User: The target is LigA protein from Kutzneria, possibly a single domain of it: MTGSHLTVDVAHHGRAAIVRLAGEIGLRTVGHLRSALLKCLADEPSGVVVELDGTTVGAPIALGAFGTLARRAAEWPGVLVALAVSDGTVRDLLRRTALDEAVPTFSTVAEAVRALGTMPERQHAVMELPAEIASAARARRFVNDTCEGWNVDGLCEDACLVASELVENAVHHARSQALLRLDLSRGILTISVRDDAPAPPRRHTVGTAPTGGRGMYIVDVIARAWGYAPTWAGGKVVWAVLSDGA

The starting binder is a nanobody: QVQLVESGGGLVQTGDSLRLSCAASGRTFSIDQMGWFRQAPGKERELVAAISLFDGSPYYADFAKGRFTISRDNAKNMLYLRMSSLKPEDTAVYYCAAADWFMSPGKAEGYDYWGQGTQVTVSS

Modelled complex:
């Protein structure tokens, strides 16, 4: 009776993540499913295909996780999510719940990968930062130089502020080394910081507790969107998306 | 998938207190954040307060600080907004909102599910 079990196997086709699920999708497994899918997004794949052929659905409401994942993936890391499942009971259920209208659904992984298509050109830059006080300053210099090299000077000041807050959260508050990553695609600049700490980023700074402080408040005001995702290594990625506000 | 039902609105006088409640049902086991928004006639929907369901940390709009308190009861899947020292400019439809994933707590775009709203009217 504790046979409610879901396994998640991640493979790659190029830079796309192929997530093969096996077992039951239901109320007892949806938490594991959500966590695994977020971890896949934290690796910033070029796209995600979720293969459902090995699954049964114990609670149809749990399928809603795929729709919300697709919407979130479109915000960050800015990629498409597709489902792959052959004809049968699961495919019919996706149709009855209209999930196949919200998330592109295909009969095979090969079809789903082809439908993800060619991803837009994206530039990225990465910097490893130790858990040291100086890391925030080095992050700002890196961001400034990168923005100059990418000709996105109009976003540079905001990007430096956001990167400084994200790196300070990782280095100072979480006492973790940080992997800073910048991505630029179609005028949208994404900043992410990966660290080894599982706790959500702190929202409090000097001032009245426990109300919103300066830390992530600045990110919330500046960024078009921001959030965090767990990583396979047990830490997290905190991400923010910036655009020119046009 | 997630249904949110607000209650507790109504007509009150300036200076009164009021407590709004939001009952969440459906796929609530995956909700990472909840919040209250309001919309006065002719105005944009704006954040009142939000709360993380991981650590319980609240986030308030400037006009709400010191007067409003957001809280939750995880066991009952209830969200509350206690409003005190109410003013006529607090008159609005108040909406409960929830999100599967923590994302942009101060922005409406960060929320996946919305209630139908409850009217709060504060008279002089």
């Amino acid at each position: 009776m504790t046979g409610s079990h879901l396994t998640v196997d991640v493979a790659h086709h190029g830079r796309a993540a192929i997530v093969r699920l096996a077992g039951e999708i239901g109320l007892r497994t949806v938490g594991h499913l959500r966590s695994a899918l977020l971890k896949c997004l934290a690796d910033e794949p070029s796209g995600v295909v979720v293969e459902l052929d090995g699954t049964t659905v114990g609670a149809p409401i749990a399928l809603g996780a795929f729709g919300t994942l697709a919407r979130r993936a479109a915000e960050w890391p800015g990629v498409l999510v597709a489902l792959a499942v052959s004809d049968g009971t699961v495919r019919d259920l996706l149709r009855r719940t209209a999930l196949d209208e919200a998330v592109p659904t295909f009969s095979t992984v090969a079809e789903a990968v082809r439908a993800l298509g060619t991803m837009p050109e994206r530039q990225h830059a990465v910097m490893e930062l130790p858990a040291e006080i100086a890391s925030a300053a080095r992050a700002r210099r890196f961001v400034n130089d990168t923005c100059e090299g990418w000709n996105v000077d109009g976003l540079c000041e905001d990007a430096c502020l956001v990167a400084s807050e994200l790196v300070e959260n990782a280095v100072h508050h979480a006492r973790s080394q940080a992997l800073l990553r910048l991505d630029l695609s179609r005028g949208i600049l994404t900043i992410s910081v990966r660290d080894d700490a599982p706790a959500p980023p702190r929202r409090h700074t000097v001032g009245t507790a426990p109300t919103g402080g300066r830390g992530m408040y600045i990110v919330d005001v500046i960024a078009r969107a921001w959030g965090y995702a767990p990583t396979w290594a047990g830490g997290k990625v905190v991400w923010a998306v910036l655009s020119d506000g046009a | 998938q997630v249904q949110l039902v607000e209650s507790g609105g109504g007509l009150v006088q300036t200076g009164d207190s009021l407590r709004l409640s939001c009952a969440a049902s459906g796929r609530t086991f995956s909700i990472d954040q909840m919040g209250w928004f309001r919309q006065a006639p002719g105005k944009e929907r704006e954040l009142v307060a939000a709360i993380s369901l991981f650590d319980g940390s609240p986030y308030y709009a400037d006009f709400a600080k010191g007067r409003f308190t957001i809280s939750r009861d995880n066991a009952k899947n209830m969200l509350y907004l206690r409003m005190s020292s109410l003013k006529p400019e607090d008159t609005a439809v108040y909406y409960c909102a929830a999100a599967d994933w923590f994302m942009s707590p101060g922005k409406a775009e960060g929320y996946d599910y919305w209630g139908q709203g409850t009217q709060v009217t504060v008279s002089s």

Where do they meet?

Advisor: The nanobody spans a helical patch and a neighbouring strand. Its CDR1 and part of CDR3 lie against the helices carrying target Arg34 and Thr68, more of CDR3 runs along target Trp226, and CDR2 reaches target Tyr217 and Asp220. Numbering is sequential along each chain, not by an antibody scheme. Every structure and outcome here is a computed prediction, untested by experiment. Each variant is compared with the parent, the best design so far.

User: In what direction, if any, does W101F in CDR3 move binding?

Advisor: Upward, in the prediction, so this variant becomes the parent. Binder Trp101 lies against target Arg34, Leu38, Thr68 and Arg72 and hydrogen-bonds to Thr68. Phe101 keeps only the packing with Thr68 and Arg72, and binder Phe54 loses touch with target Tyr228. The smaller ring may fit more easily between the helices, but the contacts alone do not explain the gain.

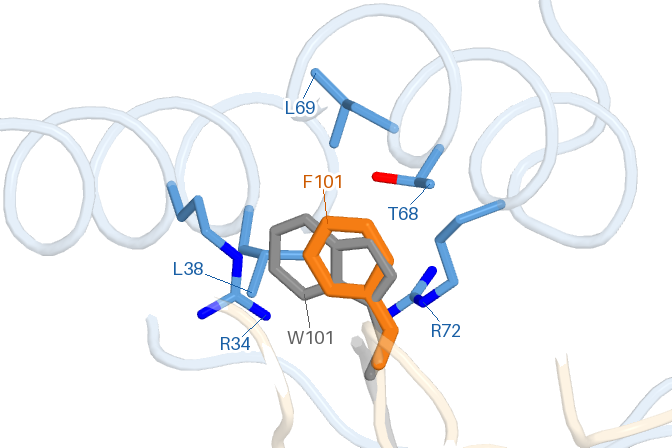
W101F beside target Arg34, Leu38, Thr68 and Arg72, with the old side chain gray, the new one orange and target residues blue. Dashes in these pictures mark polar contacts in a single prediction; the text goes by what most predictions agree on, which may be fewer bonds.

User: Does the F102Y variant bind more tightly or more loosely than the parent?

Advisor: More loosely, as modelled. Binder Phe102 rests on the target strand at Trp226, Gly227 and Tyr228, whereas Tyr102 loses Trp226. The added hydroxyl finds no hydrogen-bond partner on the target and may push the ring out of place.

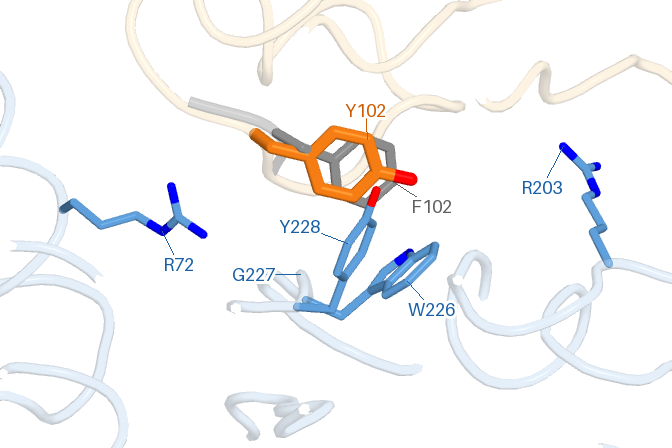
F102Y with target Trp226, Gly227 and Tyr228.

User: Is binding diminished in the F101T variant?

Advisor: Yes, predicted binding falls sharply. Binder Phe101 covers target Thr68 and Arg72, but with threonine there is no reliable placement of the nanobody. A short, polar side chain probably cannot fill the space the ring occupies.

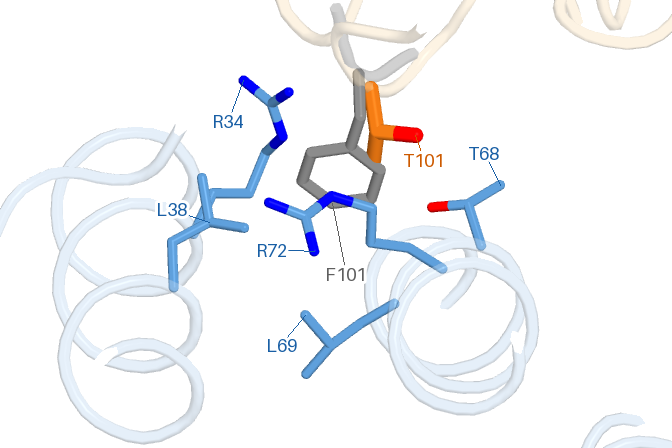
F101T laid onto the parent's pose, near target Leu38, Thr68 and Arg72.

User: Which way does F101Y move binding?

Advisor: Predicted binding stays about level, and the parent keeps Phe101. Tyr101 retains target Thr68 and Arg72 and adds Arg34, Leu38 and Leu69, while binder Tyr59 gains packing against target Asp220. The shared benzene ring seems to be what counts, since the extra contacts bring no clear benefit.

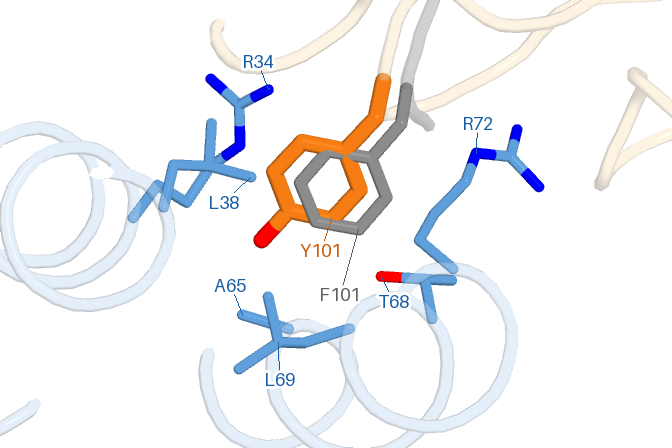
F101Y among target Arg34, Leu38, Thr68, Leu69 and Arg72.

User: Is the F101H variant a tighter or looser binder?

Advisor: Much looser, by prediction. The contacts of binder Phe101 with target Thr68 and Arg72 give way to an uncertain arrangement of the complex. Histidine is aromatic but smaller and more polar, which suggests that this spot needs hydrophobic bulk as well as flatness.

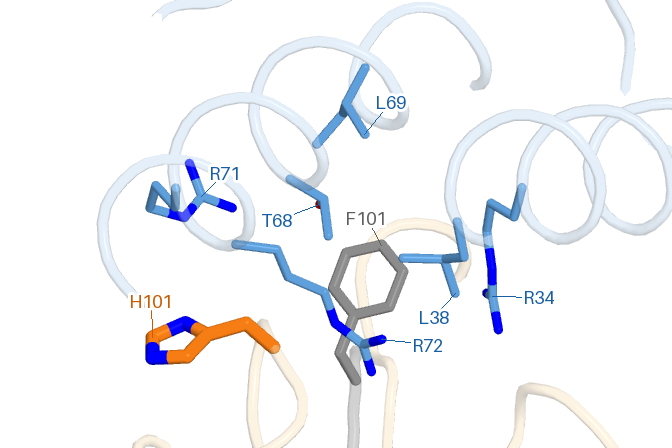
F101H near target Leu38, Thr68 and Arg72.

User: Does S57N in CDR2 diminish binding?

Advisor: Yes, the computed binding is weaker. Binder Ser57 has no persistent contact with the target in this parent. Asn57 only grazes target Pro200, and binder Tyr59 loses its contact with target Arg203. The larger amide may disturb how CDR2 meets this target loop while offering little in return.

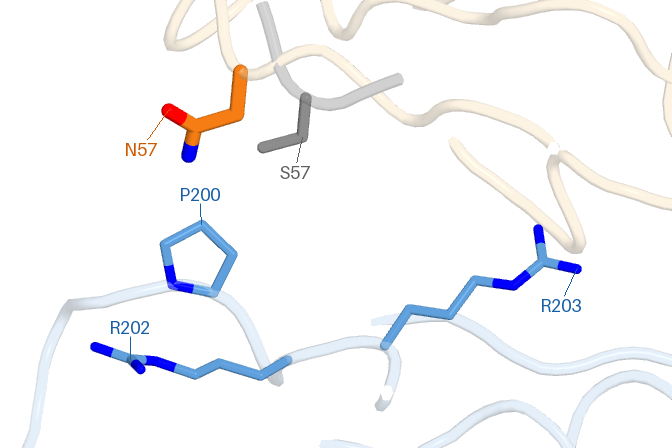
S57N beside target Pro200, Arg202 and Arg203.

User: In what direction does E109R in CDR3 shift binding?

Advisor: Strongly upward in the prediction, and the edit is carried forward. Binder Glu109 holds no lasting contact, while Arg109 forms a salt bridge with target Glu75 and lies against target Arg224, despite their like charges. Replacing a potential repulsion from Glu75 with an attraction plausibly drives the gain.

The pose also shifts. Binder Arg27 gains a hydrogen bond to the backbone of target Ile61 and contact with Gly64, binder Ser30 settles against target Arg34, and binder Tyr59 leaves target Arg203. The benefit may therefore extend beyond the salt bridge.

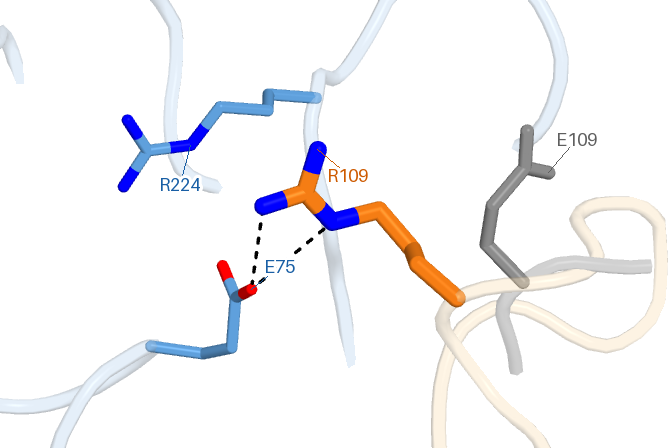
E109R with target Glu75 and Arg224.

User: Does F101V bind more tightly or more loosely than this new parent?

Advisor: Far more loosely, as computed. Binder Phe101 now touches target Arg34, Leu38, Thr68, Leu69 and Arg72, but Val101 reaches only Leu38 and Arg72. Binder Arg27 loses its new contacts with Ile61 and Gly64, and binder Asp112 comes away from target Thr68. Hydrophobic character is apparently not enough without the ring's reach.

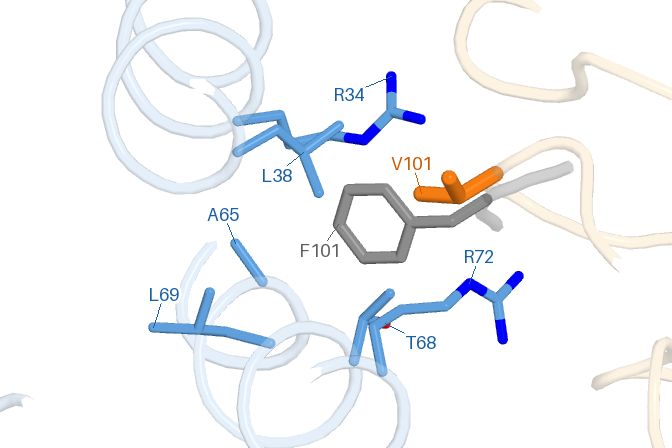
F101V among target Arg34, Leu38, Thr68, Leu69 and Arg72.

User: Is binding diminished by D112E in CDR3?

Advisor: Yes, greatly, according to the prediction. Binder Asp112 sits against target Thr68 and forms a salt bridge with Arg71. Glu112 keeps the bridge but loses Thr68. Elsewhere, binder Tyr59 regains target Arg203, and binder Lys107 gains a hydrogen bond to the backbone of target Asp220. The longer side chain may fit poorly against the helix, though the contacts hardly account for so large a drop.

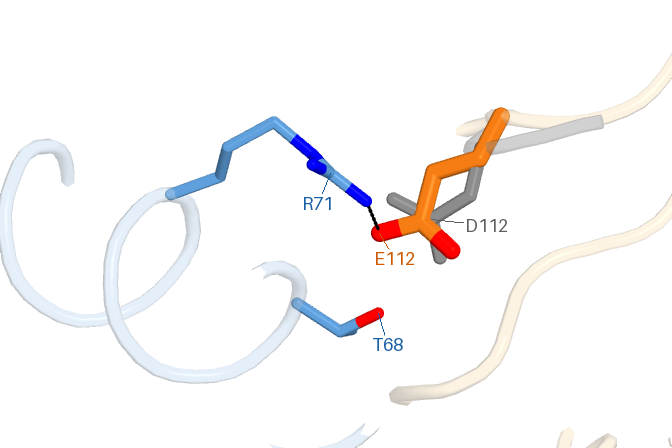
D112E beside target Thr68 and Arg71.

User: Which way, if any, does S104F in CDR3 move binding?

Advisor: The prediction moves steeply downward. Binder Ser104 pairs backbone to backbone with target Trp226, and its hydroxyl makes a further hydrogen bond to that residue's backbone. With Phe104, no dependable binding mode emerges. A bulky ring probably keeps the two backbones from approaching each other.

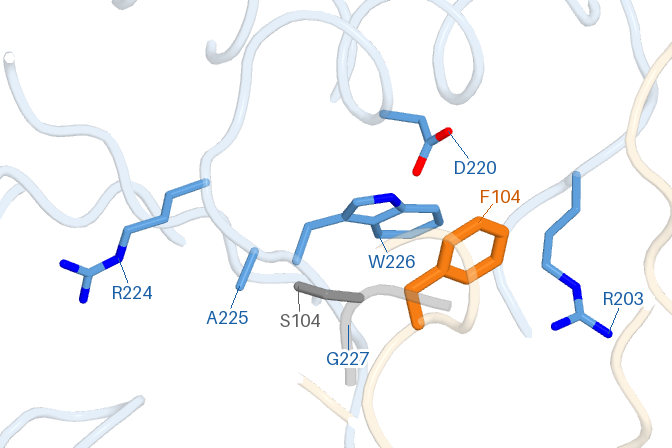
S104F near target Arg224, Ala225, Trp226 and Gly227.

User: And is the S104R variant tighter or looser?

Advisor: Far looser, in the model. Binder Ser104 is fastened to the backbone of target Trp226, while the Arg104 variant has no well-defined position on the target. Arginine can donate hydrogen bonds, yet fares much like phenylalanine, which points to size as the shared problem.

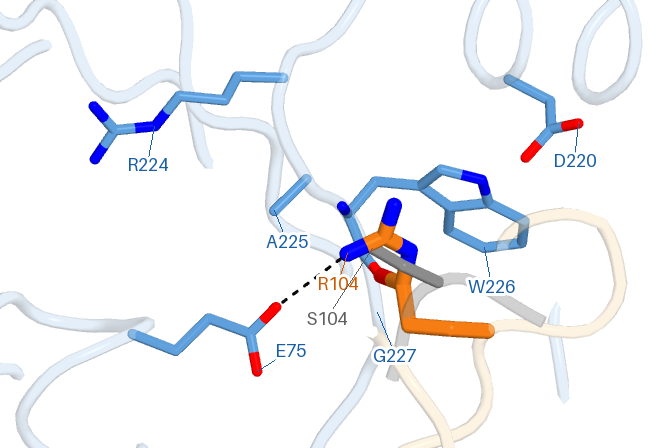
S104R near target Glu75, Asp220 and Trp226.

User: On the parent carrying Arg109, does F101Y diminish binding?

Advisor: No, predicted binding is essentially unchanged, and Phe101 stays. Both rings touch target Arg34, Leu38, Thr68, Leu69 and Arg72, and tyrosine adds a hydrogen bond to the backbone of target Ala65. That bond may merely repay the cost of taking the hydroxyl out of water.

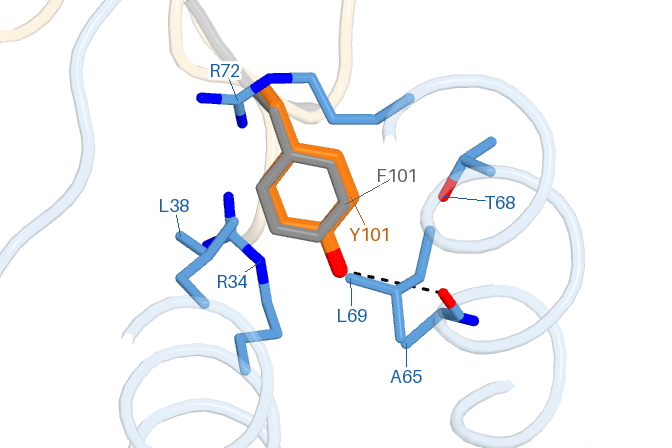
F101Y with target Arg34, Leu38, Ala65, Thr68, Leu69 and Arg72.

User: In what direction does D100N in CDR3 take binding?

Advisor: Downward, as predicted. Binder Asp100 hydrogen-bonds to target Arg34 through its backbone, and both touches and hydrogen-bonds to target Thr68. Asn100 loses the hydrogen bond to Thr68 but keeps the rest. Binder Arg27 also loses target Gly64, and binder Asp112 loses Thr68. The carboxylate is probably a better acceptor for the threonine hydroxyl, and its charge may suit this arginine-rich patch.

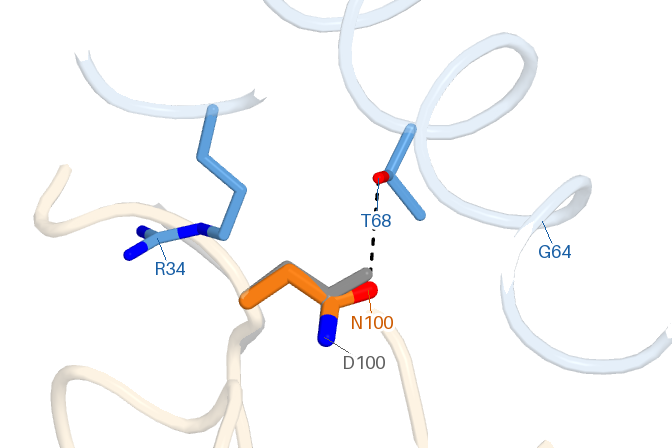
D100N beside target Arg34, Gly64 and Thr68.

User: Does P105G in CDR3 make binding tighter or looser?

Advisor: Much looser, the prediction says. Binder Pro105 nestles against target Asp220 and Trp226, whereas the glycine variant cannot be placed with confidence. Glycine removes that packing surface and frees the backbone, so it may also unsettle the pairing made by binder Ser104 next door.

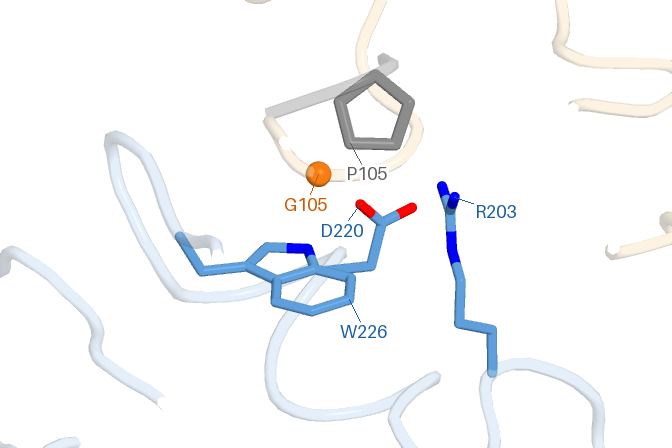
P105G near target Arg203, Asp220 and Trp226.

User: Is binding diminished in the Y59W variant, in CDR2?

Advisor: No, predicted binding is enhanced, and this becomes the parent. Binder Tyr59 touches target Tyr217 and Asp220 and hydrogen-bonds to Asp220. Trp59 gives up that bond, keeps both neighbours and spreads onto target Arg203, Met216 and Trp226. Binder Pro105 loses its contact with Asp220. The broader indole seems to bury enough surface to outweigh these losses.

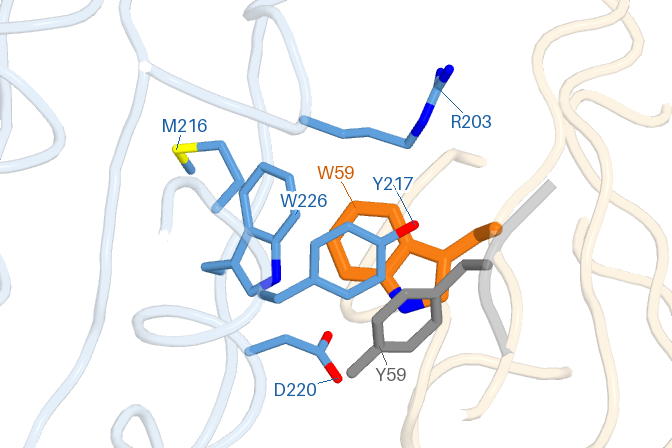
Y59W among target Arg203, Met216, Tyr217, Asp220 and Trp226.

User: Which way does S104A move binding?

Advisor: Downward, as modelled. Binder Ala104 preserves the backbone pairing with target Trp226 but lacks serine's side-chain hydrogen bond, and binder Phe102 loses contact with target Gly227. The loss is milder than with phenylalanine or arginine, suggesting that a small residue permits the pairing and the hydroxyl reinforces it.

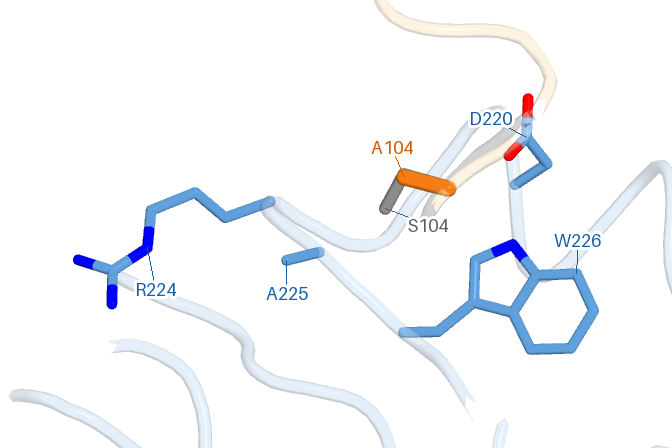
S104A beside target Asp220, Ala225 and Trp226.

User: Which design comes out best overall?

Advisor: The one carrying W101F, E109R and Y59W. It is predicted to bind far better than the starting nanobody, with a confidently modelled interface.

Its sequence is: QVQLVESGGGLVQTGDSLRLSCAASGRTFSIDQMGWFRQAPGKERELVAAISLFDGSPWYADFAKGRFTISRDNAKNMLYLRMSSLKPEDTAVYYCAAADFFMSPGKARGYDYWGQGTQVTVSS

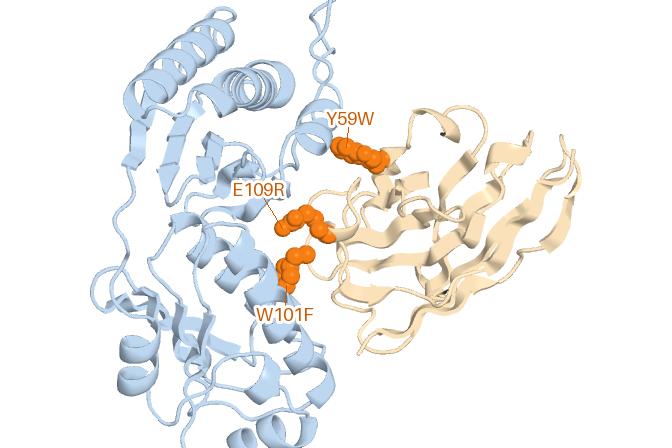
The final complex, with the target pale blue, the binder pale orange and the side chains that differ from the start as orange spheres.

User: What does this target want from a binder?

Advisor: The predictions favor a CDR3 that grips both the helices and the strand. On the helices, binder position 101 wants a benzene ring between target Leu38, Thr68 and Arg72, with phenylalanine and tyrosine about equal and tryptophan less suitable. Aspartates at binder positions 100 and 112 suit target Thr68 and Arg71, and arginine at 109 complements target Glu75.

Along the strand, they favor binder Phe102, a small hydroxyl-bearing Ser104 and a rigid Pro105, all meeting target Trp226. In CDR2, tryptophan at 59 covers the surface around target Met216 and Tyr217, and serine is preferred at 57, where it hydrogen-bonds to target Arg203 in the final model. CDR1 adds unedited contacts, including binder Phe29 against target Leu27 and Val30, and binder Asp32 paired with target Arg34.

The predictions argue most strongly against threonine, valine or histidine at binder position 101, bulk at 104, glycine at 105 and a longer acid at 112. They also disfavor tyrosine at 102, asparagine at 57 or 100, and alanine at 104, so even conservative substitutions can cost predicted binding.